The binder covers a largely nonpolar patch on a bacterial hydrolase with the metallo-β-lactamase (MBL) fold. A helical stretch rich in leucine forms one side of the patch, and loops rich in proline form much of the rest, with histidines and an arginine among them. Every structure and outcome described here is computed, and none has been measured in an experiment.

Target sequence: MKTATRPLIHRLVVGPLQANCYVAACPRTREAAIVDPGGDADRIAARVLEEGLRPRCIVNTHAHPDHAGANAALKARFGVPVLMHRAEAAMLRHAEPLLQRLGLPFEPPPPPDALLEDGDAIAPGEIVFRVVHTPGHSPGGICLLHDLSSPPILLSGDTLFAGSVGRTDLPGGSQEALEASIRDRILPLPDETLLLPGHGPETTLGRERNSNPYLRL

Starting binder, a minibinder of 70 residues: MKMEKEALEIINKEFGDIDVDNTEFDLPDDVEDIDIEYAFYFVIQFYEAYKDKKEFLEPLGEKLKELSKR

Predicted structure:
Amino acid sequence: MKTATRPLIHRLVVGPLQANCYVAACPRTREAAIVDPGGDADRIAARVLEEGLRPRCIVNTHAHPDHAGANAALKARFGVPVLMHRAEAAMLRHAEPLLQRLGLPFEPPPPPDALLEDGDAIAPGEIVFRVVHTPGHSPGGICLLHDLSSPPILLSGDTLFAGSVGRTDLPGGSQEALEASIRDRILPLPDETLLLPGHGPETTLGRERNSNPYLRL
Amino acid sequence: MKMEKEALEIINKEFGDIDVDNTEFDLPDDVEDIDIEYAFYFVIQFYEAYKDKKEFLEPLGEKLKELSKR
């Protein structure tokens, strides 16, 4: 009898804003996705090599600098594509020309190498994550859902945190969109779903349903 | 612009010689408001990410101050 392969998830807290980078690996093939490498590229790369992992892609739940800040360095180091939702890439396209014309001394995230849509699969090795488009914190914010093993795993980015939700007052944000995303895409998941957010500690959907003041729907 | 004004407030905090209410960035005339907001949003997020690391902030602050010479 075949059993679904469960991802091995490595969490690194990176950068001055303490964003969570997740390296999601297939335990059998050692293939991995690097999710939200927001900073500390050398430390992320060292962990990948120490664990014997083979990165296949970088995935951004969204392109805010604290989640994408090491994209360029890790893309160069491992030769892998950067993936993000089409709407998030459109946001970068608005910003990049002006940032370059202003001559600012920082490197914005590189343009993505491929665009994601709701329902797409990211499948390093034998593990599978489904893209769930959850706009609100940003226009192209996504969660990554693994539900082929139990309990399900949701890499929730900055949509849902332990005890809080993503802010919606930045450009491209929308409180109405965030509320709809959580109500329609996240709350239907089982209570035992493990939530791995973009900041702060892991939690479960059941815990957040009972105690998160932003989820009293 | 909301994000543009926040960037000026950052410069004033770091250097203390900007009249934030009477200064604006010298921006190209052909940019749209949404482009300005997203660009300065990335500037502000870079500042917040690296505000305790002077080697990254000093060049940013110097460049932003050059852009604000109006």

In the starting model, the binder's second helix does most of the work, laying Y38, A39, Y41 and F42 across the patch. The loop before it reaches target L98, R101 and L102, while the third helix rests on the target loop from G103 to F106. Substitutions are always in the binder. Each candidate is made from, and compared with, the best design so far, which we call the reference.

D30M/A49V, compared with the starting reference, is predicted to produce much looser binding. The candidate has no reliable placement on the target, so we can reason only from the old contacts. Binder D30 forms a salt bridge with target R101, which methionine cannot make. Binder A49 fits against target P16 and L17, where a branched valine may be crowded. Either change could be responsible.

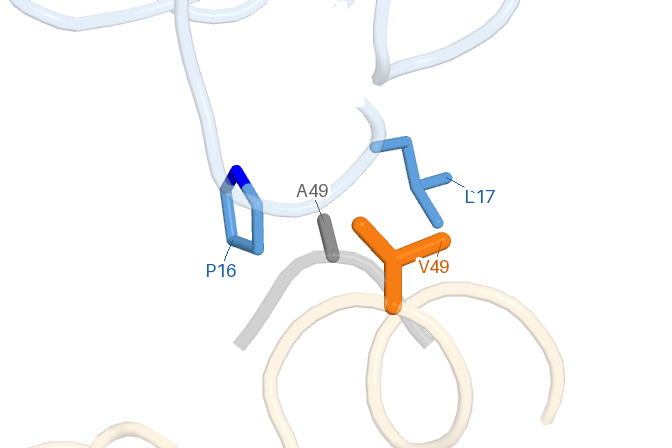
A49V laid onto the earlier pose beside target P16 and L17, with the old side chain gray, the new one orange and target residues blue, as in all close-ups. The close-ups each come from a single predicted structure, whose polar contacts are dashed; some don't hold up in repeat predictions, and the text doesn't count them.

F42Y: predicted binding improves over the reference. The ring keeps target P65, L99 and P109, leaves A95, and adds M91, L92, F106 and P108. Nearby, binder Y41 trades its hydrogen bond to target H64 for one to the backbone of P171. Tyrosine preserves the flat face that suits prolines and leucines, and its broader packing plausibly explains the gain. Y42 is carried forward.

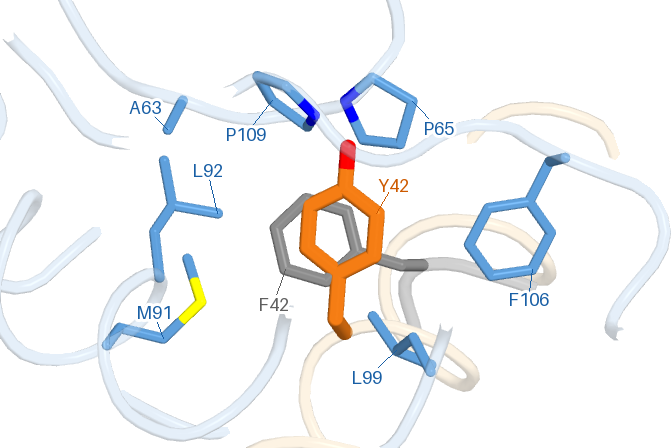
F42Y among target A63, P65, M91, L92, L99, F106 and P109.

The Y38W/Y42F/K51H/L60I mutant looks like a large step backward in the prediction, with no dependable docking. It undoes the tyrosine just gained and puts a bulkier ring where binder Y38 meets target M91, H94 and A95. It also branches residue 60 beside target P105 and F106. Moving away from lysine at 51 should ease repulsion from target R167, but any benefit is hidden.

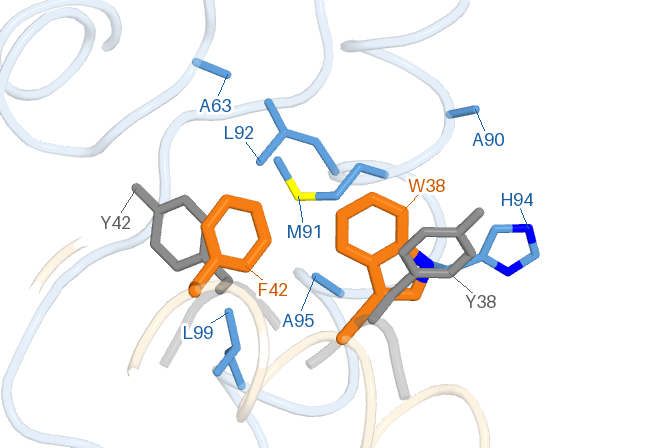
Y42F and Y38W laid onto the earlier pose, near target A63, M91, L92, H94, A95 and L99.

Set against the reference, F40S is computed to be far worse. Binder F40 has no consistent contact with the target, so lost contacts do not explain why the model can no longer place the binder. The ring may support the binder's own core, which a small polar serine would do poorly.

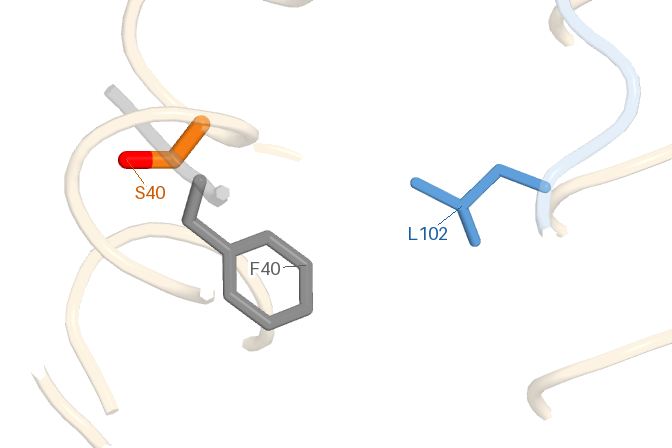
F40S, with target L102 drawn.

With K63Y, predicted affinity goes down, and the position of the binder becomes uncertain. Binder K63, in the third helix, lies along target G103, L104 and P105. The flexible chain of lysine can follow such a loop while leaving its charge in water, and a rigid ring probably adapts less well.

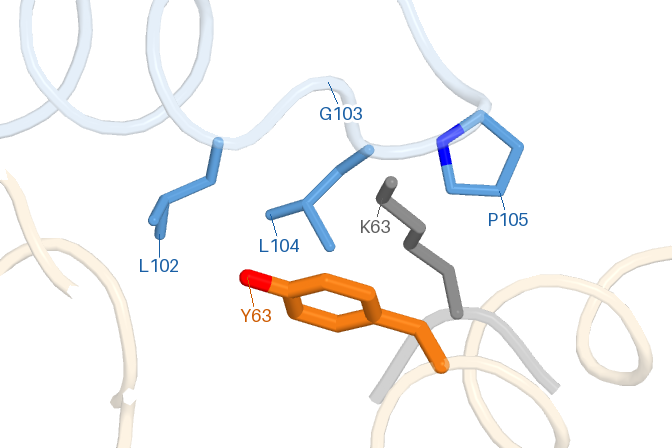
K63Y laid onto the earlier pose, along target L102, G103, L104 and P105.

D35Y/Y41M, compared with the reference, is predicted to produce tighter binding. Binder residue 35 gives up a hydrogen bond to target H94 and instead packs against H94 and M91. Residue 41 loses its hydrogen bond to the target P171 backbone and settles, as methionine, among H64, L170 and P171. Both thus exchange a polar bond for nonpolar packing, which may suit this surface.

The whole binder also shifts: its D26 replaces D30 as the partner of target R101, and its K2 pairs with target D169. We cannot divide the credit, and both substitutions enter the reference.

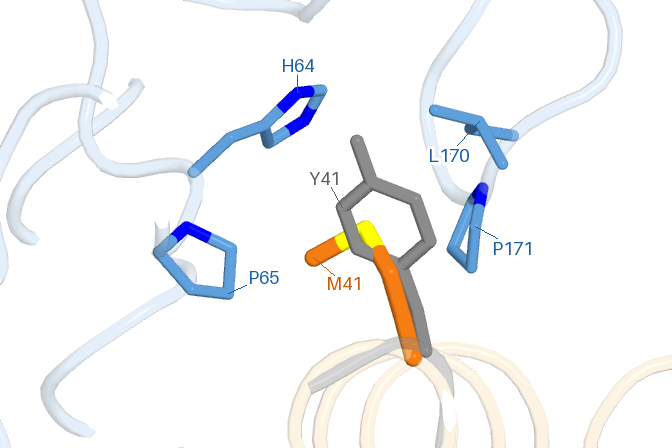
Y41M near target H64, P65, L170 and P171, with the old binder laid onto the new pose.

Y35L/E37D/Y42H/F46I: predicted binding deteriorates sharply, and no trustworthy complex emerges. In the shifted reference, binder Y42 hydrogen-bonds to the backbone of target A63 while packing on P65, L99, L104 and P109. Histidine is shorter and more polar, so it is unlikely to do both jobs. The candidate also removes the rings at 35 and 46 and shortens residue 37 beside target P171, leaving several possible causes.

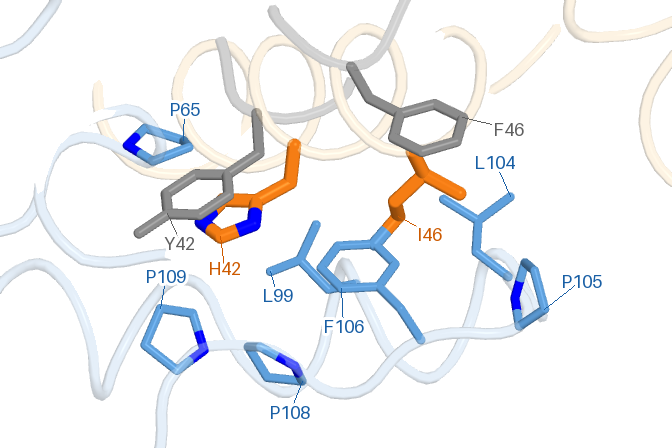
Y42H and F46I with target P65, L99, L104, P105, F106, P108 and P109.

The M3E/Y38F/Q45M/F46V mutant looks like an improvement in the prediction. Without its hydroxyl, binder residue 38 keeps target M91, L92 and A95 and exchanges H64 and P171 for A63, a mostly nonpolar setting well suited to phenylalanine. Binder M45 adds target L17 to the existing P65 contact. The smaller V46 still reaches target P105 and F106, and binder Y50 and F56 now touch P105 too.

There are losses: binder E3 keeps target P171 but not L170, and binder D26 lets go of R101. Better nonpolar fit may outweigh these, though no single substitution is shown to be the cause. All four are carried forward.

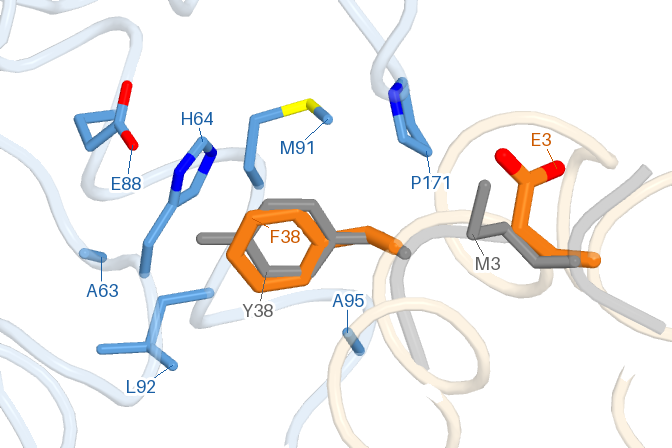
Y38F and M3E with target A63, H64, E88, M91, L92, A95 and P171.

Set against this reference, E37R/F38L/F40H/L60I is computed to be far worse, without a credible binding position. The charge of binder residue 37 is reversed beside target P171, and the ring at 38 is lost. Residue 40, which only grazes target L98 and L102, becomes polar, while residue 60 is branched where its backbone bonds to target G103. These effects cannot be separated here.

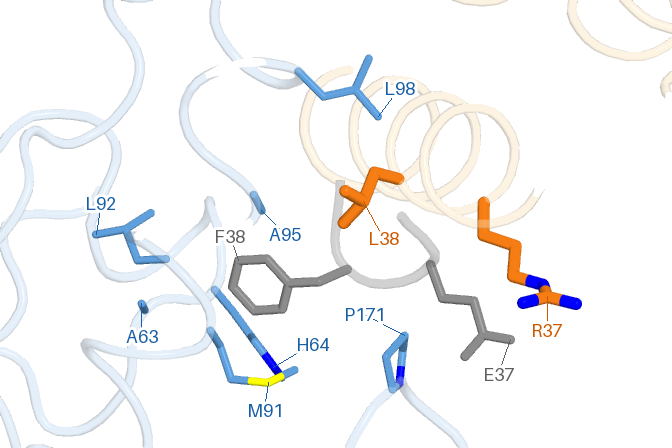
F38L and E37R laid onto the earlier pose, near target A63, H64, M91, L92, A95, L98 and P171.

With F38L alone, predicted affinity falls steeply. Leucine still touches target M91 and A95 but no longer reaches A63 or L92. Elsewhere, binder A39, F56 and P59 lose contacts, while D26 regains a backbone hydrogen bond to target R101. Being hydrophobic is apparently not enough at 38: the site seems to need the reach and flat shape of a ring. This substitution could by itself account for the previous result.

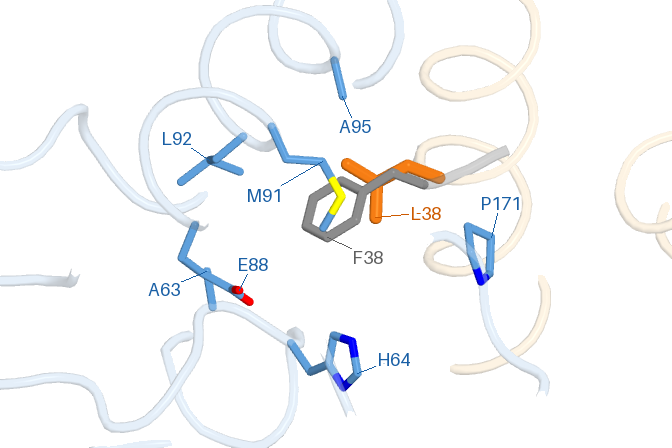
F38L among target A63, H64, E88, M91, L92, A95 and P171.

E3G/A39V/Y42F/V46M, compared with the reference, is predicted to produce much looser binding. Binder F42 keeps target P65, F106 and P109 but loses L99, L104 and the hydrogen bond to A63, which requires the hydroxyl. Binder G3 no longer holds target P171, and M46 loses P105. V39 adds target A95, without rescuing the design. The result agrees with the earlier preference for tyrosine at 42, although it is not a clean test.

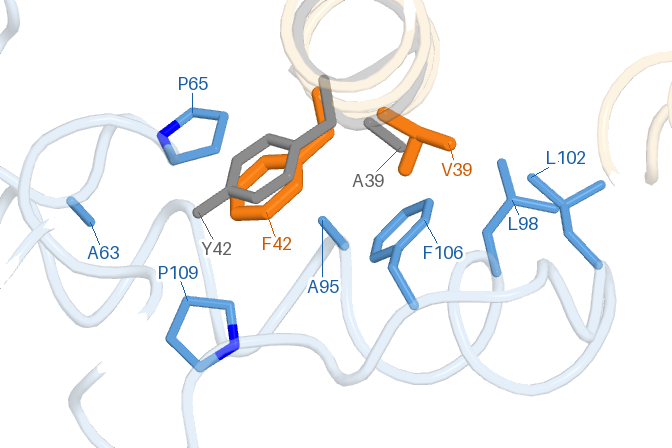
Y42F and A39V with target A63, P65, A95, L98, L102, F106 and P109.

Y50W/P59T: predicted binding deteriorates versus the reference. Binder W50 stays on target P105 but leaves P16 for F106, and T59 moves from target G103 to L104. Binder V43, F56 and L60 also gain L104, while Y42 loses it and F38 loses target A63. A reasonable reading is that new contacts at the edge come at the expense of the central rings.

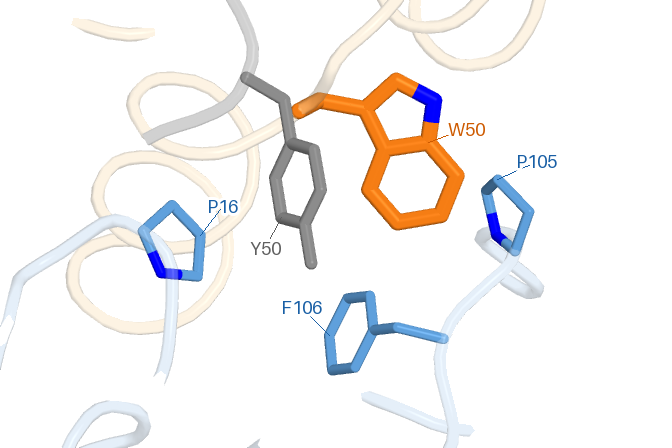
Y50W beside target P16, P105 and F106.

The I34E/F38Y/Y42E/V46M mutant looks like a major setback in the prediction, and its docking is unresolved. Glutamate replaces binder I34, which lies on target M91 and P171, and also Y42, which lies among prolines and leucines. Burying charge in such places is usually costly. That seems a likelier cause than tyrosine at 38, which earlier references accommodate, though the change at 46 may contribute.

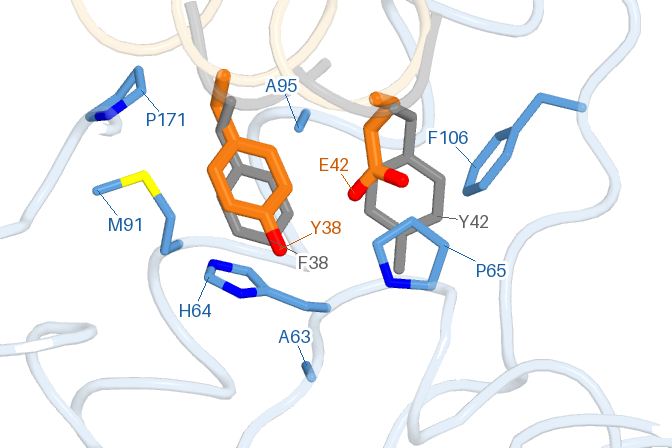
Y42E and F38Y with target A63, H64, P65, M91, A95, F106 and P171.

Set against the reference, E37I/Y42F is computed to be far worse, again with no reliable complex. Binder residue 42 can no longer hydrogen-bond to target A63, and residue 37 becomes branched and nonpolar beside target P171. The missing hydroxyl is a natural suspect, but the starting design docks with F42, so E37I may share the blame.

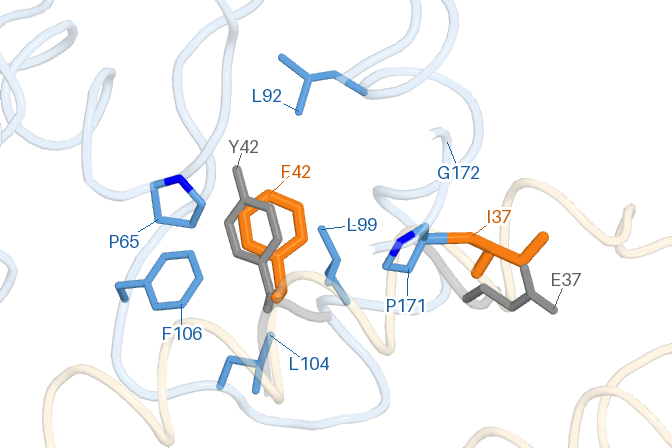
Y42F and E37I with target P65, L92, L99, L104, F106, P171 and G172.

With Y50S/L60F, predicted affinity drops heavily, and the binder finds no settled position. Serine is too short to span target P16 and P105 as binder Y50 does. Binder L60 packs against target L102 and makes a backbone-to-backbone hydrogen bond with G103. Such a bond requires close approach, which a larger ring might obstruct.

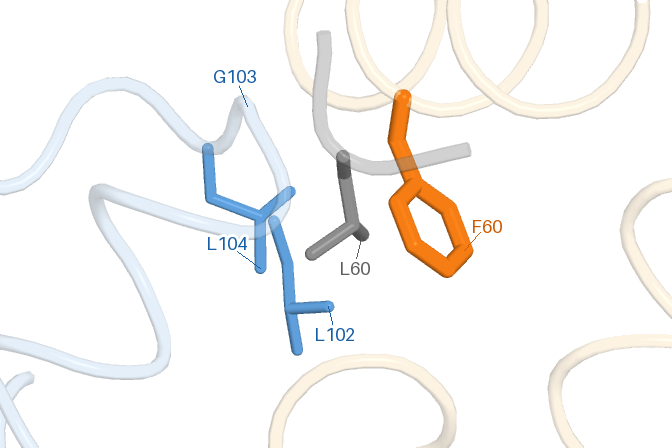
L60F beside target L102, G103 and L104.

Y42N/M45Q/V46F/Y50L, compared with the reference, is predicted to produce much looser binding, with no convincing placement. The changes at binder 45 and 46 restore residues that worked before, so suspicion falls more on the two lost tyrosines. Asparagine is polar, but it has neither the length nor the broad face that Y42 uses between target A63 and F106.

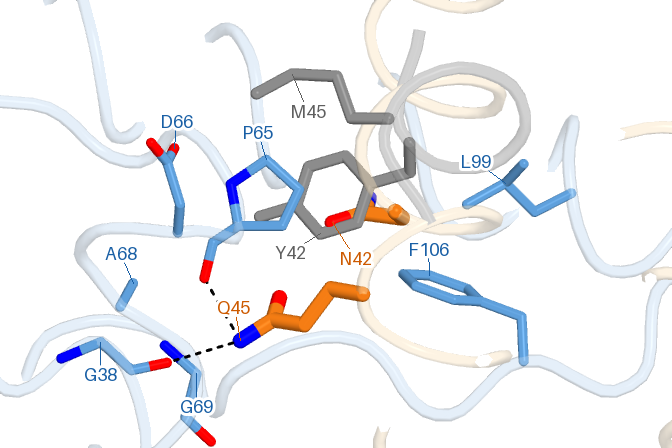
Y42N and M45Q with target G38, P65, D66, A68, G69, L99 and F106.

Y35I/E37L/F38H/A49M: predicted binding deteriorates severely, and the modelled arrangement cannot be trusted. Histidine keeps a ring at binder position 38 but brings polar nitrogens toward target M91, L92 and A95. Position 35 loses its ring against target H94, 37 loses its charge, and 49 grows considerably beside target P16 and L17. Any of these could disturb the seating of the second helix.

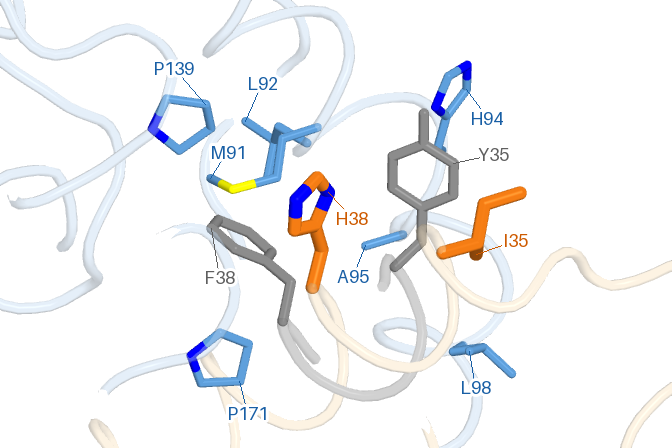
F38H and Y35I with target M91, L92, H94, A95, L98, P139 and P171.

The E4M/I10L mutant looks like a step forward in the prediction. Both positions lie in the binder's first helix, and neither keeps contact with the target before or after. Elsewhere, binder D26 recovers its salt bridge with target R101, and binder I36 and F40 gain packing on L98. The effect is presumably indirect, perhaps through packing within the binder, since methionine and leucine both favor helices. Both substitutions are kept.

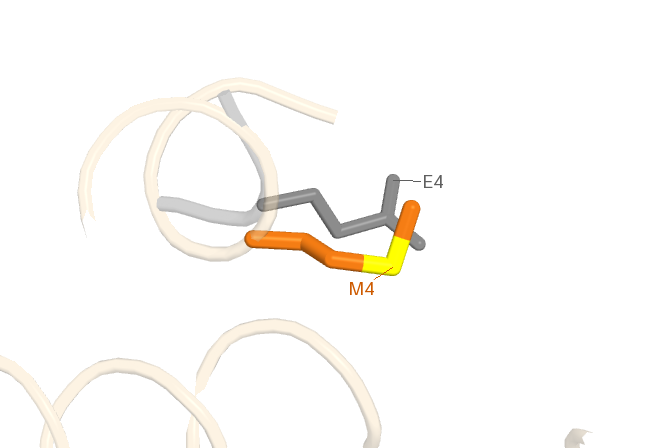
E4M, with no target residue close enough to be drawn.

This candidate is the best design overall. It carries M3E/E4M/I10L/D35Y/Y38F/Y41M/F42Y/Q45M/F46V, has a confidently modelled interface, and is predicted to bind far better than the starting design.

Final binder: MKEMKEALELINKEFGDIDVDNTEFDLPDDVEDIYIEFAFMYVIMVYEAYKDKKEFLEPLGEKLKELSKR

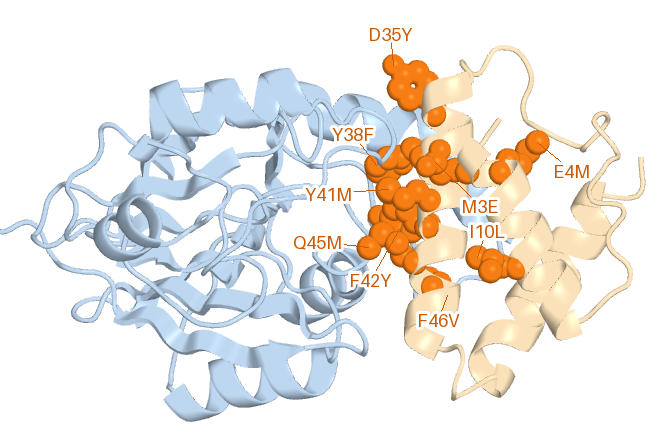
The whole final complex, with the target pale blue, the binder pale orange and side chains that differ from the start as orange spheres.

For this target, the predictions favor a helix with two aromatic anchors. Binder position 38 does best with a ring against target A63, M91, L92 and A95, and phenylalanine clearly outperforms leucine. Position 42 favors tyrosine, which packs among target P65, L99, L104, F106 and P109 and can hydrogen-bond to the A63 backbone. These two preferences rest on single substitutions.

Around the anchors, the favored designs offer nonpolar packing, though the evidence comes from grouped changes. Binder Y35 covers target M91 and H94, M41 meets H64, L170 and P171, and M45 meets L17 and P65. Binder V46 lies on target P105 and F106, A49 stays small beside P16 and L17, and Y50 spans P16 and P105. At the edge, an acidic binder residue pairs with target R101, and the third helix runs close to G103.

The predictions argue against shrinking the anchors, and more tentatively against making them charged or strongly polar. They also disfavor serine in place of binder F40 and tyrosine in place of K63. Finally, they suggest keeping the binder's own packing in view, since residues with no steady target contact can move predicted binding in either direction.